The target is an acylphosphatase from Alphaproteobacteria.

Target sequence: MTHTLHLVIHGRVQGVGYRAWCADEAVSRGLSGFVRNRREGTVEAVISGPSEAVAAMLEACRSGPAHAHVERIEEALAEAPPAGTGFRVAATV

Starting nanobody sequence: QVQLVESGGGLVQAGGSLRLSCAASGFAVSSRSQAWYRQAPGKEREWVAAIMRYGGLEKYADSVKGRFTISRDNAKNTVYLQMNSLKPEDTAVYYCYVTGRGQYWGQGTQVTVSA

Predicted starting complex, target first:
């Protein structure tokens, strides 16, 4: 079953390699979507794929790469799955 | 510039084997996770397998587990997909893929499995 989550990741999560780590992790799990920095200091992601892979990806995001410190993650069901396949690093907004 | 070139596709009977190659340039294959996707006519591109940059951990879609093996040769800067016990439903164009600032796809290689 396909599950799509919208995540807003708070903490020391920019400038620590979070986006690159997230994209590699998502590709290794067959997930589609994107990750980007937001100017208010958060990392935003949409992750879509099999429900077990999405759940595992969310748990990995709680830790992130070695230099990240994740304080909390806001999660919501996404209104629509991302268009297309693959997982990309998107422009900062 | 990142470039990915697939080869090794062809026509094979069910139960047969093929090895696909993805030759990379513009990055070291050890530095990024890479994946194989496939697209059958009228269907969306489907994730098949991936190999992680750290430790070379391999992941597979359930539909290919036990039949396909992804591997990496750092000296040749190439990622492989060994496909055994092929079935007609494996018929597709196979693409290798790496992500970065944008998405990078190869041009694809056709695999056709006849009954």

All structures and outcomes here are computed predictions, not laboratory measurements.

## Ala50Val

What happens when Ala50Val adds two methyl groups to the nanobody's CDR2, with residues numbered sequentially along each chain? The mutant is far less likely to bind, by the model, and the starting design remains the incumbent, the best so far.

Ala50 rests against Ser28 in a target helix. With valine, no reliable binding pose emerges, so there are no new contacts to inspect. The space may be too tight for a branched side chain.

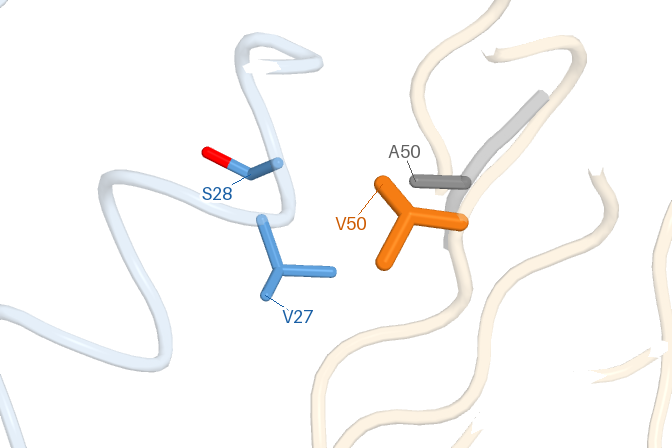
Ala50Val, with the old side chain in gray, the new one in orange, and target residues Val27 and Ser28 in blue. Only one of the repeated predictions is pictured each time, with dashes for its possible hydrogen bonds; some don't hold up in repeat predictions, and the text doesn't count them.

## Tyr97Leu

Can leucine stand in for an aromatic ring in CDR3? Tyr97Leu is expected to hurt badly.

Tyr97 lies against the target's Val27 and Gly86 and hydrogen-bonds to the backbone of its Phe87. Leucine is hydrophobic, but its shorter side chain cannot make that bond, which may be why the mutant cannot be placed with confidence.

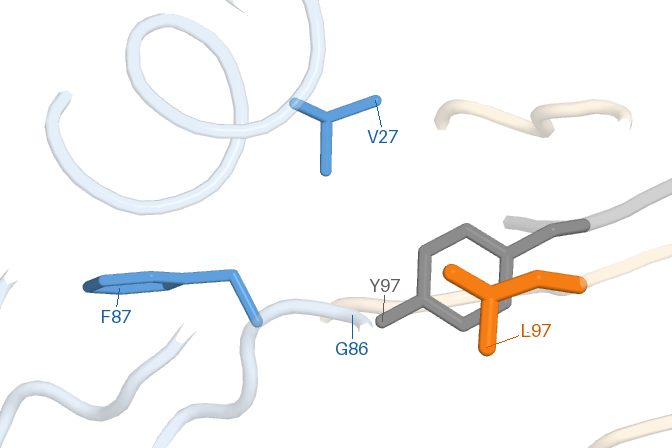
Tyr97Leu beside target residues Val27, Gly86 and Phe87.

## Tyr97Asn

What about a small polar residue there, as in Tyr97Asn? By the score, this mutant is far inferior to the incumbent.

Its pose is uncertain. Asparagine can form hydrogen bonds, but it is probably too short to reach the target's Phe87 backbone as tyrosine does, and it offers little surface for packing.

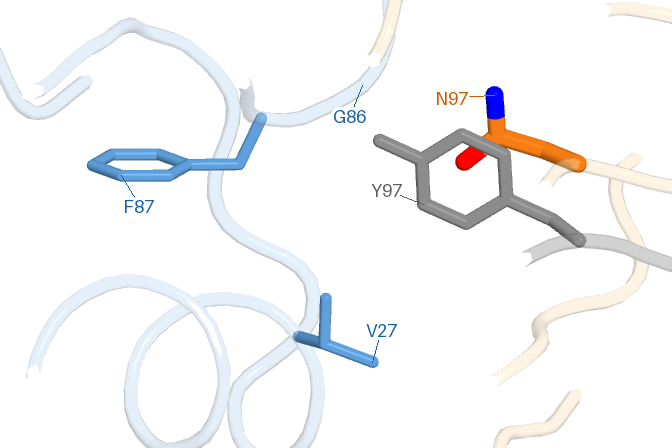
Tyr97Asn with the target's Val27, Gly86 and Phe87.

## Tyr97Ile

Does a different hydrophobic shape, Tyr97Ile, suit the site? A large reduction in affinity is expected.

Again no dependable complex is predicted. Isoleucine carries its bulk close to the backbone and has neither a flat ring nor a hydroxyl, so it presumably cannot reproduce tyrosine's contacts with the target's Gly86 and Phe87.

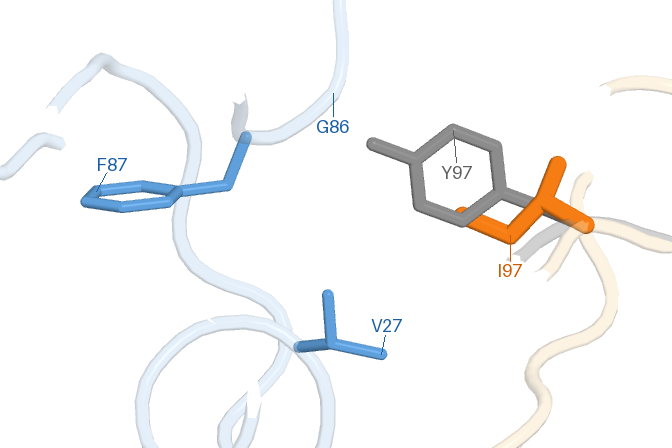
Tyr97Ile near Val27, Gly86 and Phe87 of the target.

## Tyr97Gln

How does a longer polar side chain fare, with Tyr97Gln? The model makes binding much less likely, and Tyr97 stays.

Glutamine reaches farther than asparagine, yet it too yields no trustworthy pose. Hydrogen-bonding capacity alone seems insufficient. Tyrosine may suit the site because it holds a polar group on a rigid ring that also packs against the target.

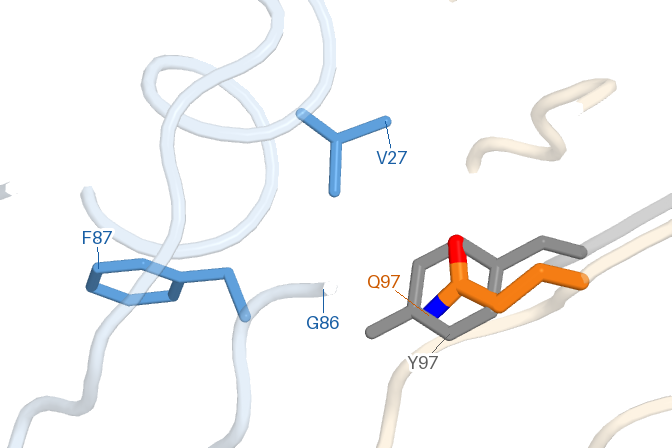
Tyr97Gln and target residues Val27, Gly86 and Phe87.

## Ser33Asn

In CDR1, what does Ser33Asn do by exchanging a hydroxyl for an amide? It is expected to reduce affinity sharply, and is dropped.

Ser33 touches Asp24 on the target helix. The larger amide may have the wrong geometry beside that carboxylate, although the mutant's placement is too uncertain to confirm this.

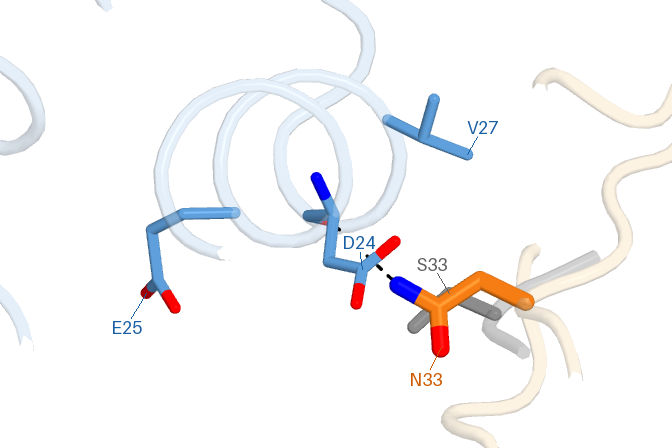
Ser33Asn with target residues Asp24, Glu25 and Val27.

## Lys59Thr

What follows when Lys59Thr replaces a long, charged CDR2 side chain with a short, neutral one? The mutant is superior by the score and becomes the incumbent.

Lys59 lies against the target's Ser28 but brings a positive charge near its Arg29. Threonine keeps the Ser28 contact, adds a hydrogen bond to that residue's backbone and removes the charge. Both the bond and the relief of repulsion plausibly contribute.

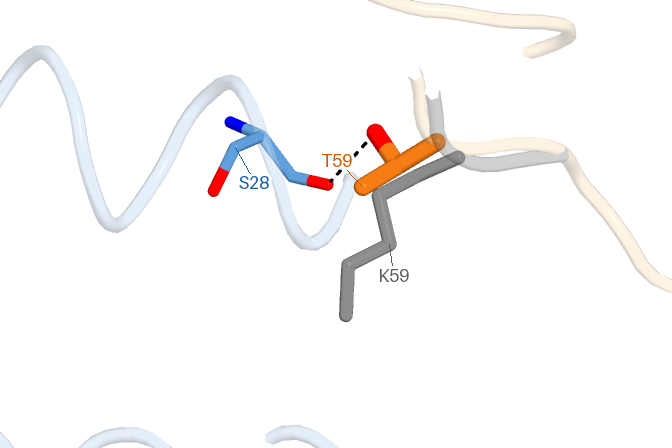
Lys59Thr beside the target's Ser28.

## Met52Gln

Can CDR2 take a polar residue of similar length in place of methionine? Met52Gln leaves the nanobody far less likely to bind, by the model, so the incumbent is unchanged.

Met52 covers the target's Asp24 and Ser28, whereas the mutant has no convincing pose. An amide costs more than a thioether to remove from water, and in this sequence that cost may go unrepaid.

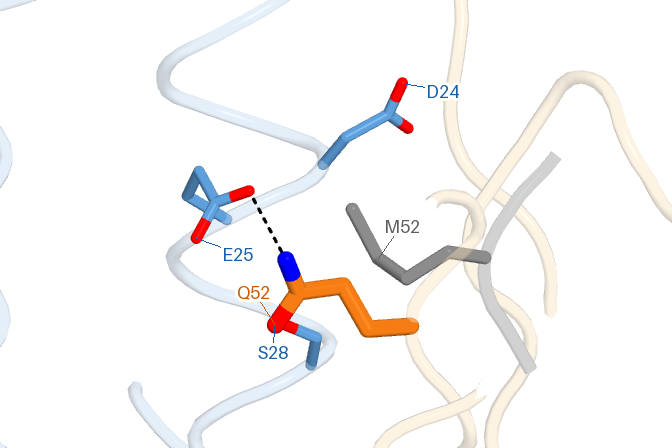
Met52Gln near target residues Asp24, Glu25 and Ser28.

## Gln103Asn

How much does one methylene group matter when Gln103Asn removes it from CDR3? The mutation is expected to enhance affinity greatly, and it joins Lys59Thr in the incumbent.

Gln103 leans on the target's Arg88. Asn103 instead sits against Gly86 and hydrogen-bonds to the backbone of Thr85 and Phe87, while the nanobody's framework Tyr37 gains contact with Thr85. The shorter side chain appears to hold its amide at a suitable distance from this stretch of target backbone.

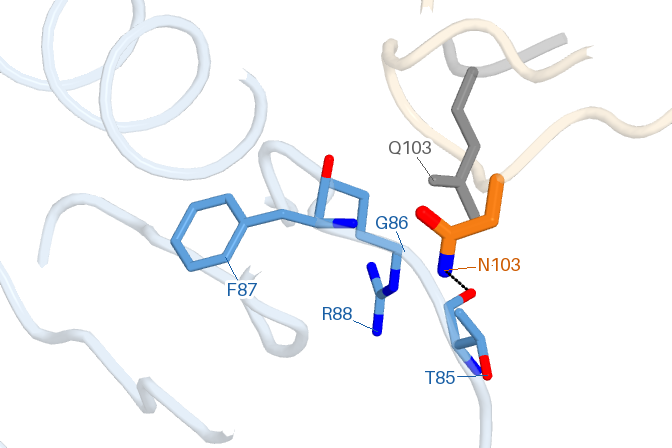
Gln103Asn with the target's Thr85, Gly86, Phe87 and Arg88.

## Ser33Thr

What if CDR1 keeps its hydroxyl and gains a methyl group, through Ser33Thr? By the score the mutant is about level with the incumbent, which keeps serine.

Ser33 now hydrogen-bonds to the target's Asp24 and touches its Val27. Threonine does both and also packs against Asp24, and the nanobody's Tyr97 regains contact with Val27. The extra packing brings no clear benefit, suggesting that the shared hydroxyl matters more.

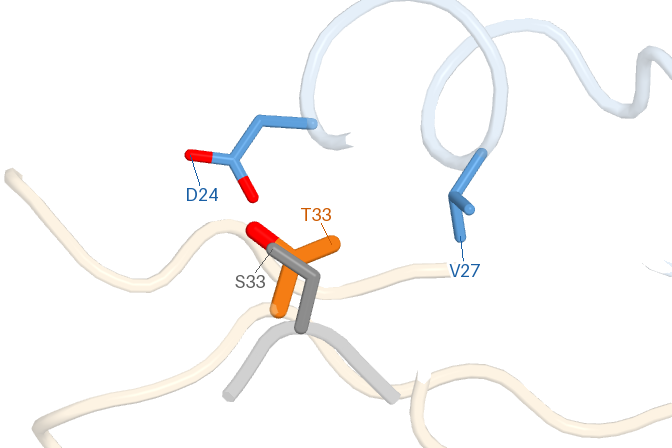
Ser33Thr beside target residues Asp24 and Val27.

## Met52Gln/Arg101Glu/Gly102Asp

What comes of Met52Gln/Arg101Glu/Gly102Asp, which combines glutamine in CDR2 with two acidic residues in CDR3? This mutant is more likely to bind, by the model, and all three mutations are carried forward.

Where methionine packs against the target's Asp24 and Ser28, Gln52 keeps the Asp24 contact and hydrogen-bonds to Glu25 and Ser28. Arg101Glu removes a positive charge near the target's Arg19, though the glutamate only grazes Arg88 and Val89. Asp102, like the glycine before it, just brushes Arg88. The nanobody's Ser33 and Tyr97 also gain packing against Asp24 and Val27, respectively.

Recall that Met52Gln alone is expected to hurt badly in the earlier sequence. Reduced repulsion, or the Asn103 acquired since, may steady a pose in which glutamine finds partners, but no single mutation can be credited.

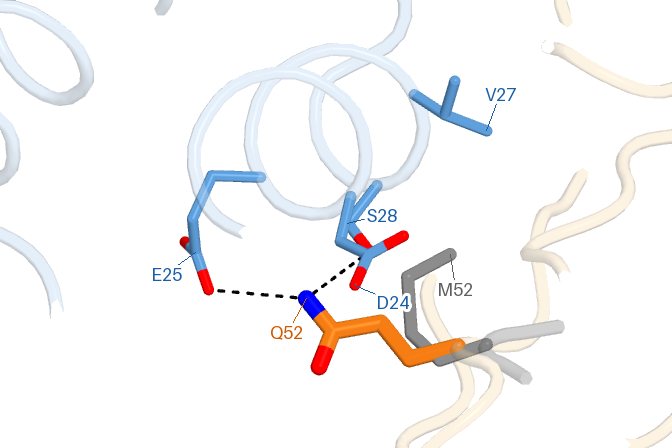
Met52Gln with target residues Asp24, Glu25, Val27 and Ser28.

## Arg53Tyr/Tyr54His/Gly100Ser

And what of Arg53Tyr/Tyr54His/Gly100Ser, with two mutations in CDR2 and one in CDR3? The combination is far inferior by the score and is set aside.

Tyr53 still touches the target's Asp24 but cannot make arginine's salt bridge to it. His54, like Tyr54, hardly meets Asp24, and Ser100 preserves glycine's backbone-to-backbone hydrogen bond with the target's Val89. Elsewhere in the nanobody, Ser33 loses its packing against Asp24 and Val27, and Asn103 loses its bond to Phe87. The missing salt bridge is a natural suspect, though the three effects cannot be separated.

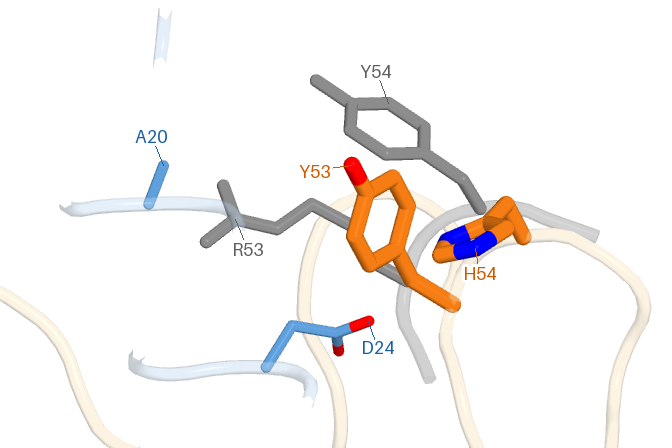
Arg53Tyr/Tyr54His near the target's Ala20 and Asp24.

## Thr99Ile

Would CDR3 do better or worse with the added hydrophobic surface of Thr99Ile? Predicted affinity falls steeply, so threonine stays.

Thr99 touches the target's Val27 and hydrogen-bonds to its Phe87 backbone. Isoleucine contacts both Ala23 and Val27 but gives up the bond. The nanobody's Ser33 and Arg53 also lose packing against the helix. The lost hydroxyl, perhaps together with the added bulk, seems to outweigh the new contact.

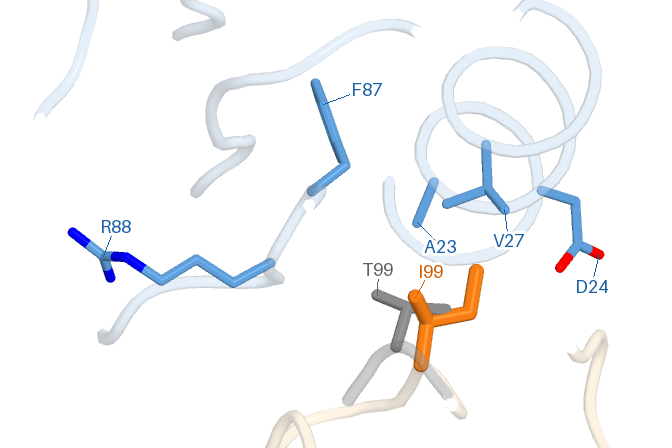
Thr99Ile among target residues Ala23, Asp24, Val27, Phe87 and Arg88.

## Thr99Ser

What if Thr99Ser keeps that hydroxyl and sheds the methyl group? It is expected to make little difference, and the incumbent stands.

Serine retains the hydrogen bond to the target's Phe87 backbone, although both it and the nanobody's Tyr97 lack the incumbent's contacts with Val27. Taken with isoleucine, this suggests that position 99 depends more on its hydrogen bond than on hydrophobic packing.

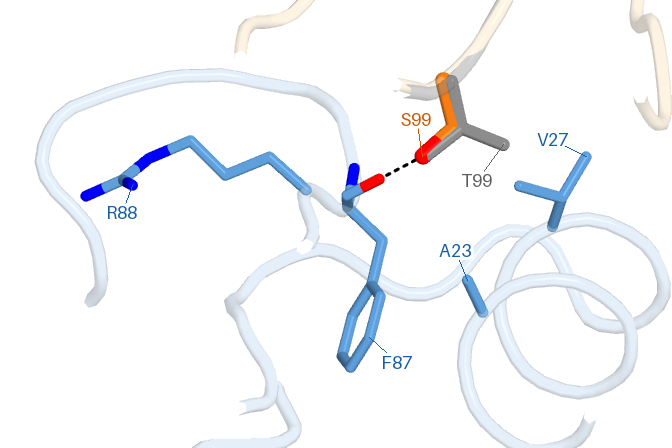
Thr99Ser with the target's Ala23, Val27, Phe87 and Arg88.

## Tyr97Trp

How does a larger aromatic ring do in CDR3? Tyr97Trp is inferior by the score and is not kept.

Tryptophan lies against the target's Val27, Gly86 and Phe87 but lacks tyrosine's hydrogen bond to the Phe87 backbone. The nanobody's Ser33 and Arg53 also stop packing against Asp24. The setback is milder than with the nonaromatic replacements, albeit against a different incumbent, so a ring may do part of tyrosine's job.

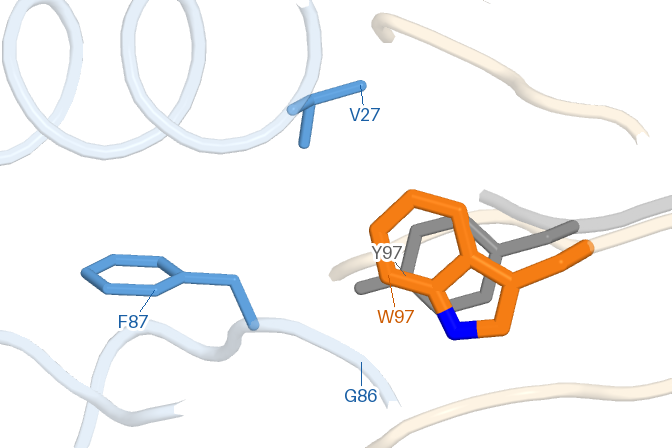
Tyr97Trp beside target residues Val27, Gly86 and Phe87.

## Ser33Leu

What does a hydrophobic side chain bring to CDR1 in Ser33Leu? The mutation is expected to hurt, and serine remains.

Leucine keeps contact with the target's Asp24 and Val27 but loses the hydrogen bond to Asp24. The nanobody's Thr99 picks up a bond to Asp24, and its Glu101 settles against Val89. In exchange, Gln52 loses its bond to the target's Glu25, while Tyr37 and Arg53 lose packing against Thr85 and Asp24, respectively. A small hydroxyl-bearing residue seems to fit here with less disturbance.

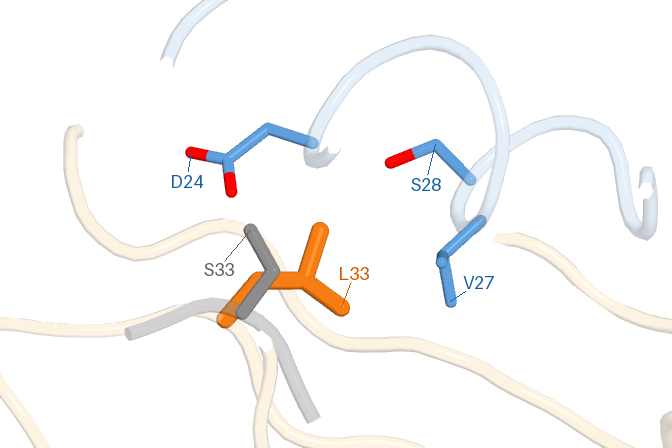
Ser33Leu near the target's Asp24, Val27 and Ser28.

## The resulting design

The best design overall is Met52Gln/Lys59Thr/Arg101Glu/Gly102Asp/Gln103Asn, which is far more likely to bind than the starting nanobody, by the model.

Final sequence: QVQLVESGGGLVQAGGSLRLSCAASGFAVSSRSQAWYRQAPGKEREWVAAIQRYGGLETYADSVKGRFTISRDNAKNTVYLQMNSLKPEDTAVYYCYVTGEDNYWGQGTQVTVSA

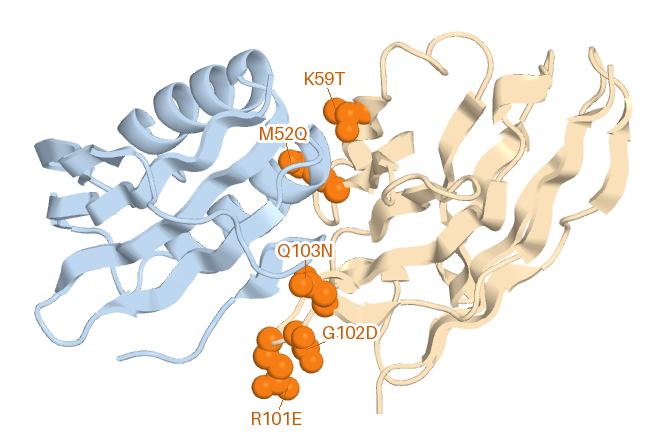
The final complex, with the target in pale blue, the nanobody in pale orange, and side chains that differ from the start as orange spheres.

What, then, does this target want from a binder? Along its Thr85 to Val89 segment, the predictions favor hydrogen bonds to the backbone. The nanobody supplies these with tyrosine at 97, threonine or serine at 99, the short amide of Asn103 and the backbone of Gly100. Framework residues Tyr37 and Trp105 rest against the target's Thr85, and Trp47 engages Val27 through Gly30, though none of these three is tested by mutation.

Facing the target helix, the predictions favor serine or threonine at nanobody position 33, a small alanine at 50 and a neutral threonine at 59, probably along with Arg53 for its salt bridge to the target's Asp24. Gln52 can hydrogen-bond to the helix, but it is favored only in the company of the CDR3 mutations.

The predictions argue against larger residues such as leucine or asparagine at 33 and valine at 50, and against trading the hydrogen bonds at 97 or 99 for hydrophobic bulk. They also suggest keeping positive charge away from the target's Arg29 and, less certainly, its Arg19.